Mutating a minibinder against 3-isopropylmalate dehydratase

Let me begin with a tryptophan. It sat on a helix near the end of our target, 3-isopropylmalate dehydratase from the Terrabacteria group, in a mostly hydrophobic surface bordered by arginines. Against that surface lay an 83-residue minibinder. Every structure and binding effect I describe was computed, and none was measured.

The target: MILEGAAVVIRQDNIDTDVLYPGSYLNIADPEQMKPYLFEGLDPSLRDQLGRPTILVVGENFGTGSSREHVPHAMLAWGIRCVLGKSFARIFYRNCINLGLPAIVCPEAVDAAEPGVTVRIDTDTGTVHVGDATFQAVPLPSFMRDMLASGGLVDWARRRLAEAG

The starting binder: MSKFEEIKDYLLEIIDLLLNPEEPIDEKKIVKLMKKMVKVVAKDKKERKKIVKEYKKDLKENGPEFFENFVLFLLKYAKRKNQ

Here is the predicted structure of the unmutated complex.
Amino acid sequence: MILEGAAVVIRQDNIDTDVLYPGSYLNIADPEQMKPYLFEGLDPSLRDQLGRPTILVVGENFGTGSSREHVPHAMLAWGIRCVLGKSFARIFYRNCINLGLPAIVCPEAVDAAEPGVTVRIDTDTGTVHVGDATFQAVPLPSFMRDMLASGGLVDWARRRLAEAG
Amino acid sequence: MSKFEEIKDYLLEIIDLLLNPEEPIDEKKIVKLMKKMVKVVAKDKKERKKIVKEYKKDLKENGPEFFENFVLFLLKYAKRKNQ
């Protein structure tokens, strides 16, 4: 599948979930109502770059700290198609998979991306386009591409069971 | 889906182990998680051992692609046993 959007770039490494989504708003269940709090502890002005199809470009160990499913929920609600990073904290990566937010590792593409540049990712080949430049990420396995296209693990499992039945 | 909810966290952990680009696949850890999930859906010890043996072989031969086959088997197996 093809993931495409304008780059929003966060170059700081080791960003924890507390600055991405505040703990005082964990009781919100509707992703649309989570949107105003995304990046609140980091840089609220980043939200000014959202609202169109977006590739979020991040540094190393993104999403460290405690588990907050609210972060990928809010990202999806804003139209973030994918998080392109140098590396991800394991908890954040698992939450992305569970909720159907692609998280792709390609350090060279991260270094090349500037705010507003078009980023296009082919998950079948692992090819990453940053403007006119091309980079290579590890391709996703077929089951993972299907899972992400279904909206995450639960929706994928439900669909596969119905097809098998 | 109740059996699926019981194994969901194990499934996410296997996915994490299969798709970490910085580390080689830890087959021993994946097999341990397989055993835990199979125990949720199958009561017979001999049957559990047979299932784990089959999907351990699939993992070895097909790598991460074994995952879909294993999940579908578990879901169908749990559905049949509830009937």

The binder's helix 4 lay over that tryptophan, W156, while its helix 1 ran from the target's V154 toward R90 and R94. Each trial mutated the best design so far, which I call the parent sequence, and was compared with it. Mutations always refer to the binder.

Trial 1. We began with F4→L and D16→E, both in helix 1. F4 had rested on the target's L153, V154 and A157, and D16 had formed salt bridges with R90 and R94. The variant was predicted to be better able to bind, and it became the parent sequence. L4 kept only A157, but E16 held both bridges and also lay against the target's R90 and Y93. Binder L11 now met target L153, and binder E13 paired with R94. Glutamate's extra reach may have helped, though I could not credit either mutation alone.

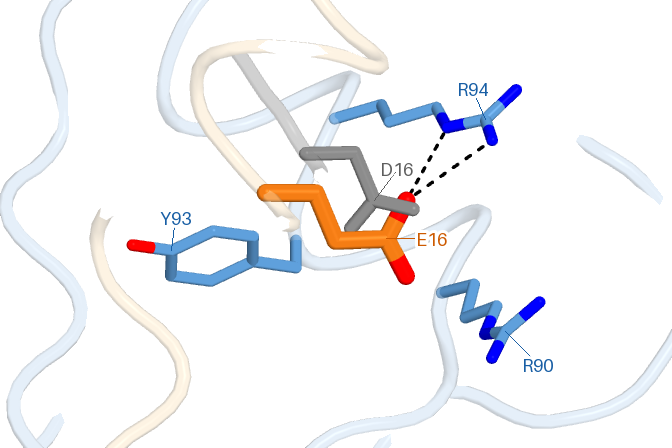
D16→E beside R90, Y93 and R94, with the old side chain gray, the new one orange and the target's residues blue. Here and below, any dashes link polar atoms that lie close in one sampled model; only those that persist from model to model count as bonds in the text.

Trial 2. Next came L4→P and, in helix 4, F67→L. L4 had touched the target's A157, and F67 its F143 and W156. Predicted affinity went sharply down, and the parent sequence stayed. P4 made no lasting contact, and L67 kept only F143. Proline may have disturbed the helix, and leucine probably could not span both aromatic rings.

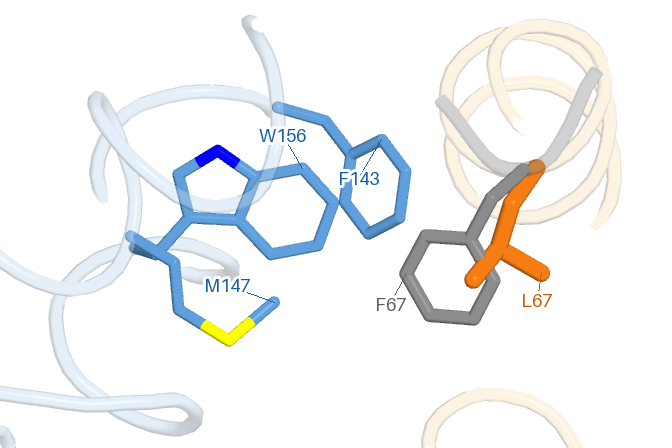
F67→L with the target's F143, M147 and W156.

Trial 3. This combined E22→S, at a loop position without steady target contact, with L72→H and K79→L in helix 4. L72 had leaned on the target's R160, and K79 on L161. In a word, the prediction was worse, so none was kept. H72 shifted to the target's A164, and L79 only grazed A164 and G165. Lost packing along that target helix was a plausible cause.

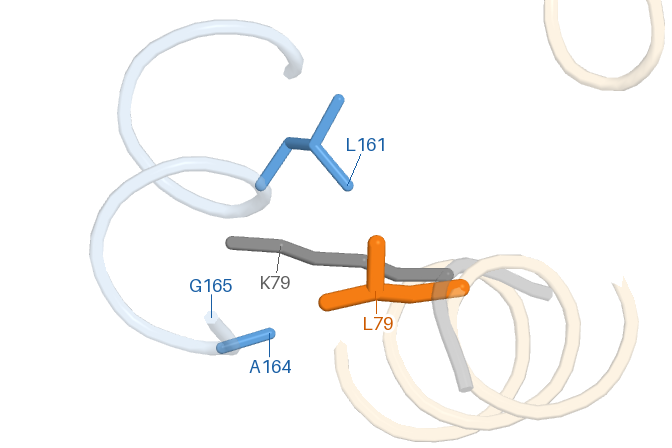
K79→L with the target's L161, A164 and G165.

Trial 4. Here we had M1→R at the chain's start and K29→R in helix 2. M1 had touched the target's R158, and K29 had sat near the similarly charged R90. The variant was expected to be about as able to bind, and the parent sequence stood. Neither new arginine settled on the target, while binder L75 gained target L161. Small gains and losses may have cancelled.

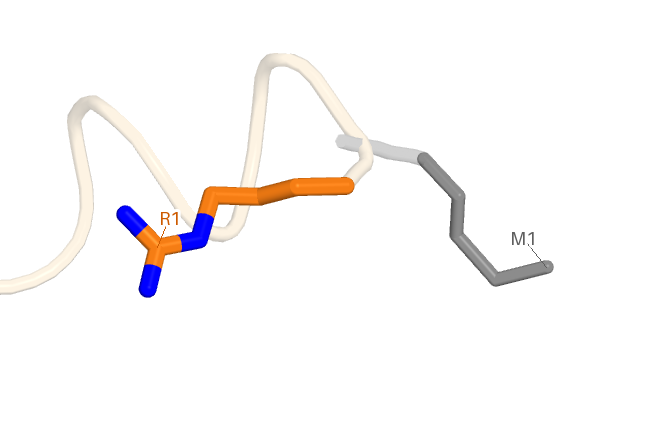
M1→R, with the old binder laid onto the new pose.

Trial 5. E16→Y came with L72→G. E16 had bridged the target's R90 and R94 and touched Y93, while L72 had met R160. Computed affinity came out flat, and neither was kept. Y16 lay against R90 and Y93 without salt bridges, and G72 hardly reached R160. Binder D9 picked up a bridge to R94, which perhaps compensated.

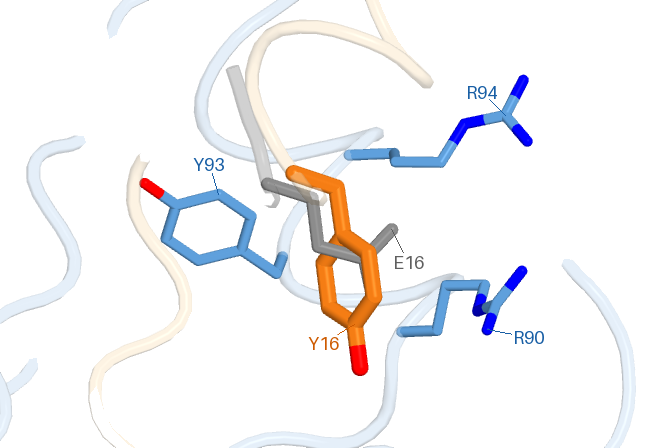
E16→Y with the target's R90, Y93 and R94.

Trial 6. M37→A shortened a helix 2 residue that had no stable contact with the target. My one word for this prediction was better, and A37 entered the parent sequence. The alanine also stayed off the target, but binder L75 gained a contact with target L161. A smaller side chain might have let the helices settle differently, though direct contacts did not explain the gain.

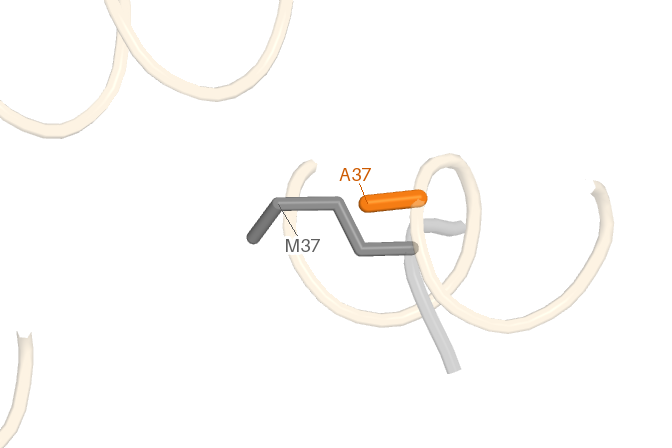
M37→A, with no target residue near enough to draw.

Trial 7. I15→T in helix 1 came with Y55→Q and D58→S in helix 3. I15 had nestled against the target's I97 and M147, while the other two had no regular partners there. The modelled variant was less able to bind and was dropped. T15 touched the target's M144 instead, and Q55 and S58 remained unengaged. Binder L19 gained target Y93, and binder E68 lost F143. A small polar threonine probably suited this greasy patch poorly, although the helix 3 mutations could have contributed.

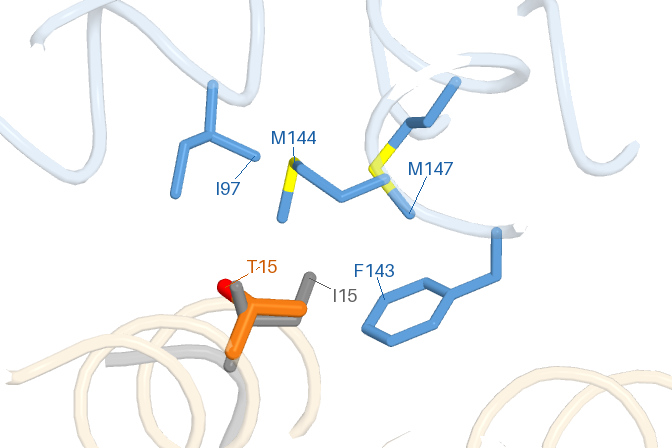
I15→T with the target's I97, F143, M144 and M147.

Trial 8. E13→Q in helix 1 was joined by the loop mutations P24→E and D26→S. Only E13 had engaged the target, lying against R94 and forming a salt bridge with it. Predicted affinity stayed level, and the parent sequence was retained. Q13 still touched R94, the loop residues stayed free, and binder K29 no longer sat near target R90. The bridge from position 13 looked dispensable.

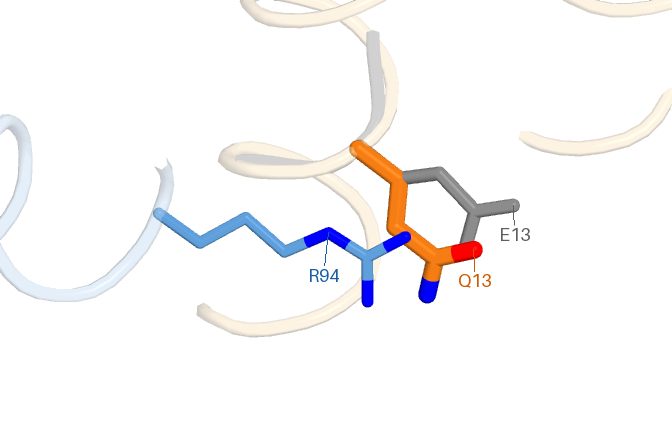
E13→Q with the target's R94.

Trial 9. L12→Y, E13→A and E16→A all fell in helix 1. L12 had contacted the target's R94, I97, N98 and L153. Both glutamates had bridged R94, and E16 had also held R90 and Y93. Summed up, the prediction was far worse, and the set was discarded. Y12 lost I97, A13 lost contact, and A16 merely brushed Y93, R94 and I97. Binder F67 gained target L153, while binder E68 lost F143. Stripping packing and charge from around the arginines seemed a likely cause, as did tyrosine's bulk.

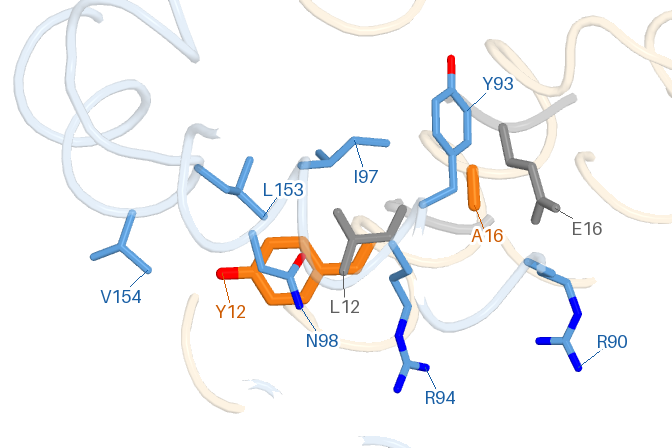
L12→Y and E16→A with the target's R90, Y93, R94, I97, N98, L153 and V154.

Trial 10. Then E13→Q was tried alone, removing the charge that had paired with the target's R94. The binder was predicted to be about as able to bind as before, and the parent sequence stayed. Q13 still lay against R94, though binder M1 lost target L161. This supported the idea that position 13 did not need a charge.

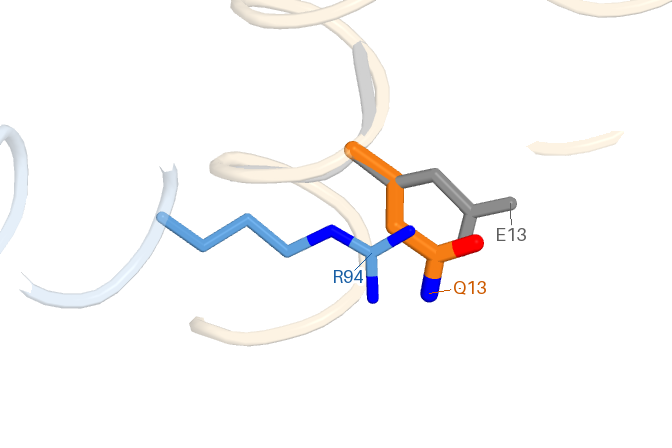
E13→Q beside the target's R94.

Trial 11. E13→Q returned with E5→M in helix 1 and K76→V in helix 4. E13 had bridged the target's R94, E5 had skimmed V154, and K76 had skimmed L161 and A164. Computed affinity went up, and all three joined the parent sequence. Q13 stayed against R94, and M5 and V76 remained peripheral. Binder M1 lost target L161, and binder K29 left the vicinity of R90. Since E13→Q alone had been neutral, I suspected one or both of its companions, but the contacts gave no clear explanation.

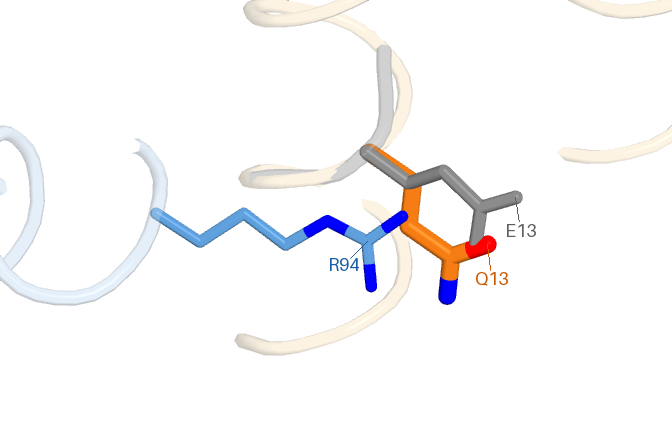
E13→Q and the target's R94.

Trial 12. P24→E was tried by itself, at a loop position with no lasting hold on the target. The word for this prediction was neutral, and proline was retained. E24 found no partner either, while binder I15 gained target M144 and binder P21 lost V105. The position appeared to tolerate the change.

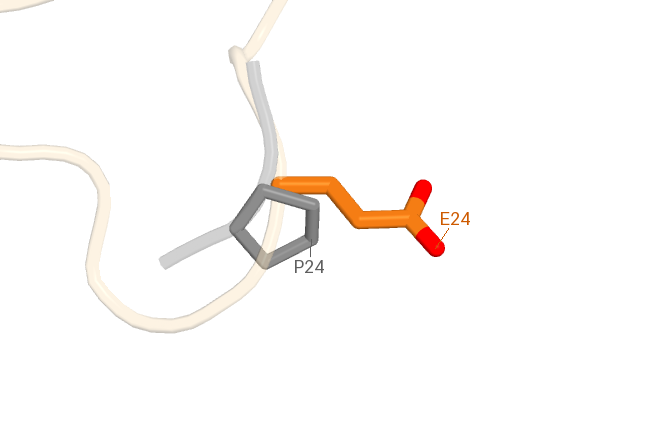
P24→E, with no target residue near enough to draw.

Trial 13. This combined E16→Y, P21→Y in the loop and E68→F in helix 4. On the target, E16 had touched R90 and Y93 and bridged R94, and P21 had met V105. E68 had contacted F143 and W156 and bridged R160, close to the negative D146. The variant was predicted to be far less able to bind and was set aside. Y16 kept R90 and Y93, Y21 added V138, and F68 kept W156 and R160 but lost F143. Both salt bridges vanished. Because E16→Y had been tolerated in trial 5, I suspected E68→F or P21→Y, although this time no replacement bridge to R94 appeared.

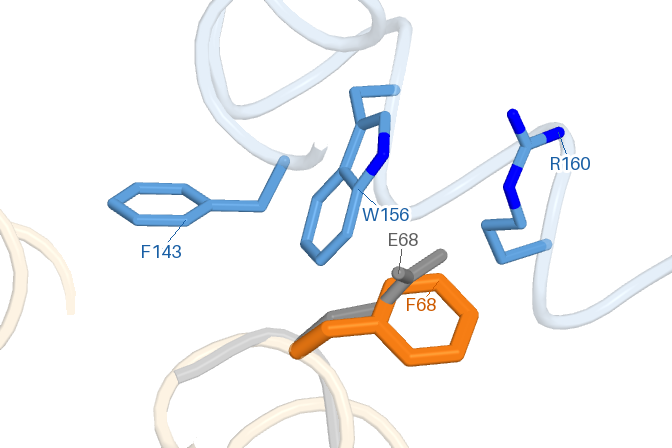
E68→F with the target's F143, W156 and R160.

Trial 14. L4→Y replaced a leucine that had rested on the target's V154 and A157. Predicted affinity fell steeply, so leucine stayed. Y4 kept both contacts, added the target's L153 and hydrogen-bonded to its backbone, while binder K8 lost target N98. The contacts hardly explained so large a fall. Perhaps accommodating the ring and its hydroxyl shifted helix 1.

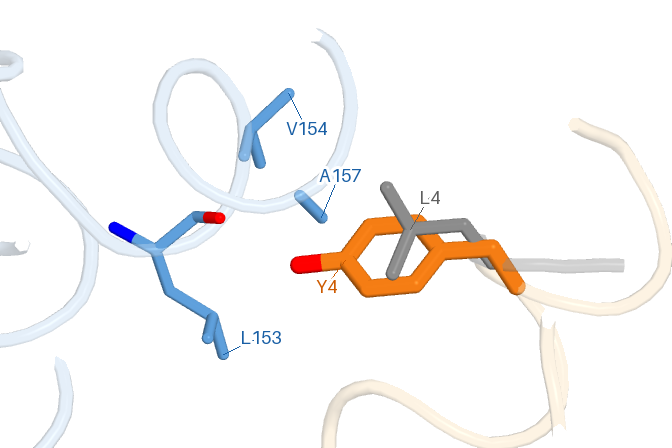
L4→Y with the target's L153, V154 and A157.

Trial 15. V71→K and L72→M changed neighbours in helix 4, which had lain on the target's W156 and R160 respectively. Put briefly, the prediction was far worse, and neither was kept. The binder could not be placed reliably, so I had no new contacts to trust. Pressing a charged lysine into the hydrophobic surface around W156 was my best guess at the cause.

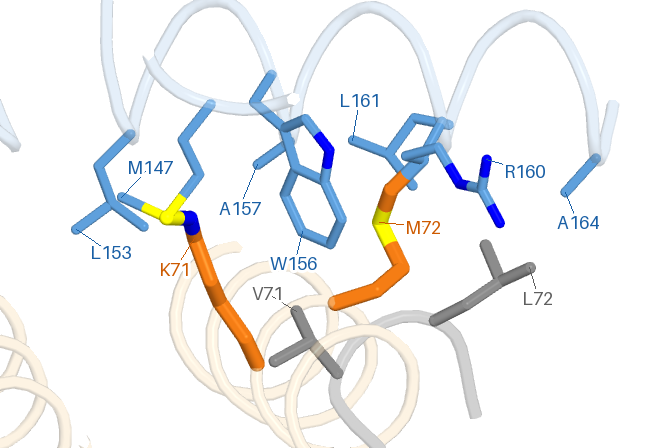
V71→K and L72→M with the target's M147, L153, W156, A157, R160, L161 and A164.

Trial 16. M1→L came with V71→W. M1 had touched the target's A157 and R158, and V71 its W156. The pair was expected to leave the binder much less able to bind, and the parent sequence stood. L1 kept only R158, W71 reached both W156 and A157, and binder I15 gained target M144. Tryptophan may have been too large for valine's place, though the trial did not separate the two mutations.

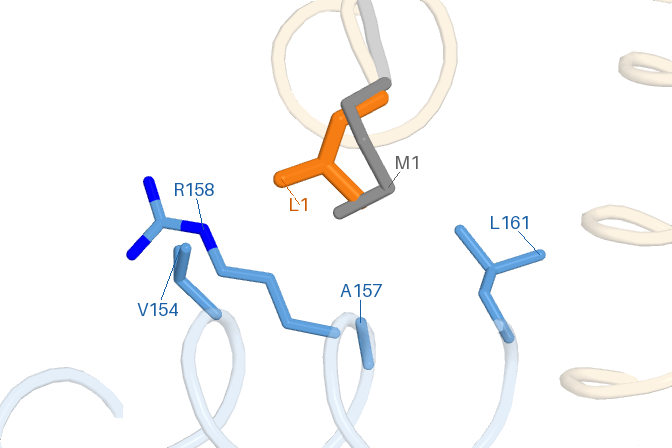
M1→L with the target's V154, A157, R158 and L161.

The best design was therefore the one from trial 11, carrying F4→L, E5→M, E13→Q, D16→E, M37→A and K76→V. It was predicted to bind far better than the start, with a confidently modelled interface.

Its sequence: MSKLMEIKDYLLQIIELLLNPEEPIDEKKIVKLMKKAVKVVAKDKKERKKIVKEYKKDLKENGPEFFENFVLFLLVYAKRKNQ

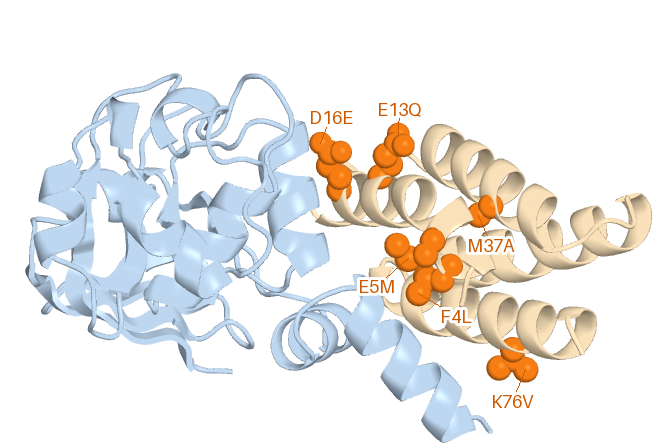
The final complex, with the target pale blue, the binder pale orange and the side chains that differ from the start as orange spheres.

So what did this target want? Along binder helix 1, the predictions favored aliphatic side chains: L4 on the target's V154 and A157, L12 on I97 and L153, and I15 on I97 and M147. They also favored a residue at binder position 16 long enough to reach the target's R90 and Y93, and an acidic partner for R94. E16 supplied both, while position 13 could be neutral.

Along helix 4, they favored an aromatic F67 across the target's F143 and W156, a small hydrophobic V71 on W156, and an acidic E68 paired with R160. Away from the interface, they preferred alanine to methionine at binder position 37.

Much of this rested on grouped mutations. With that caution, the predictions argued against proline or tyrosine at binder position 4, a polar residue at 15, charge or bulk at 71, and stripping the target's arginines of their acidic partners.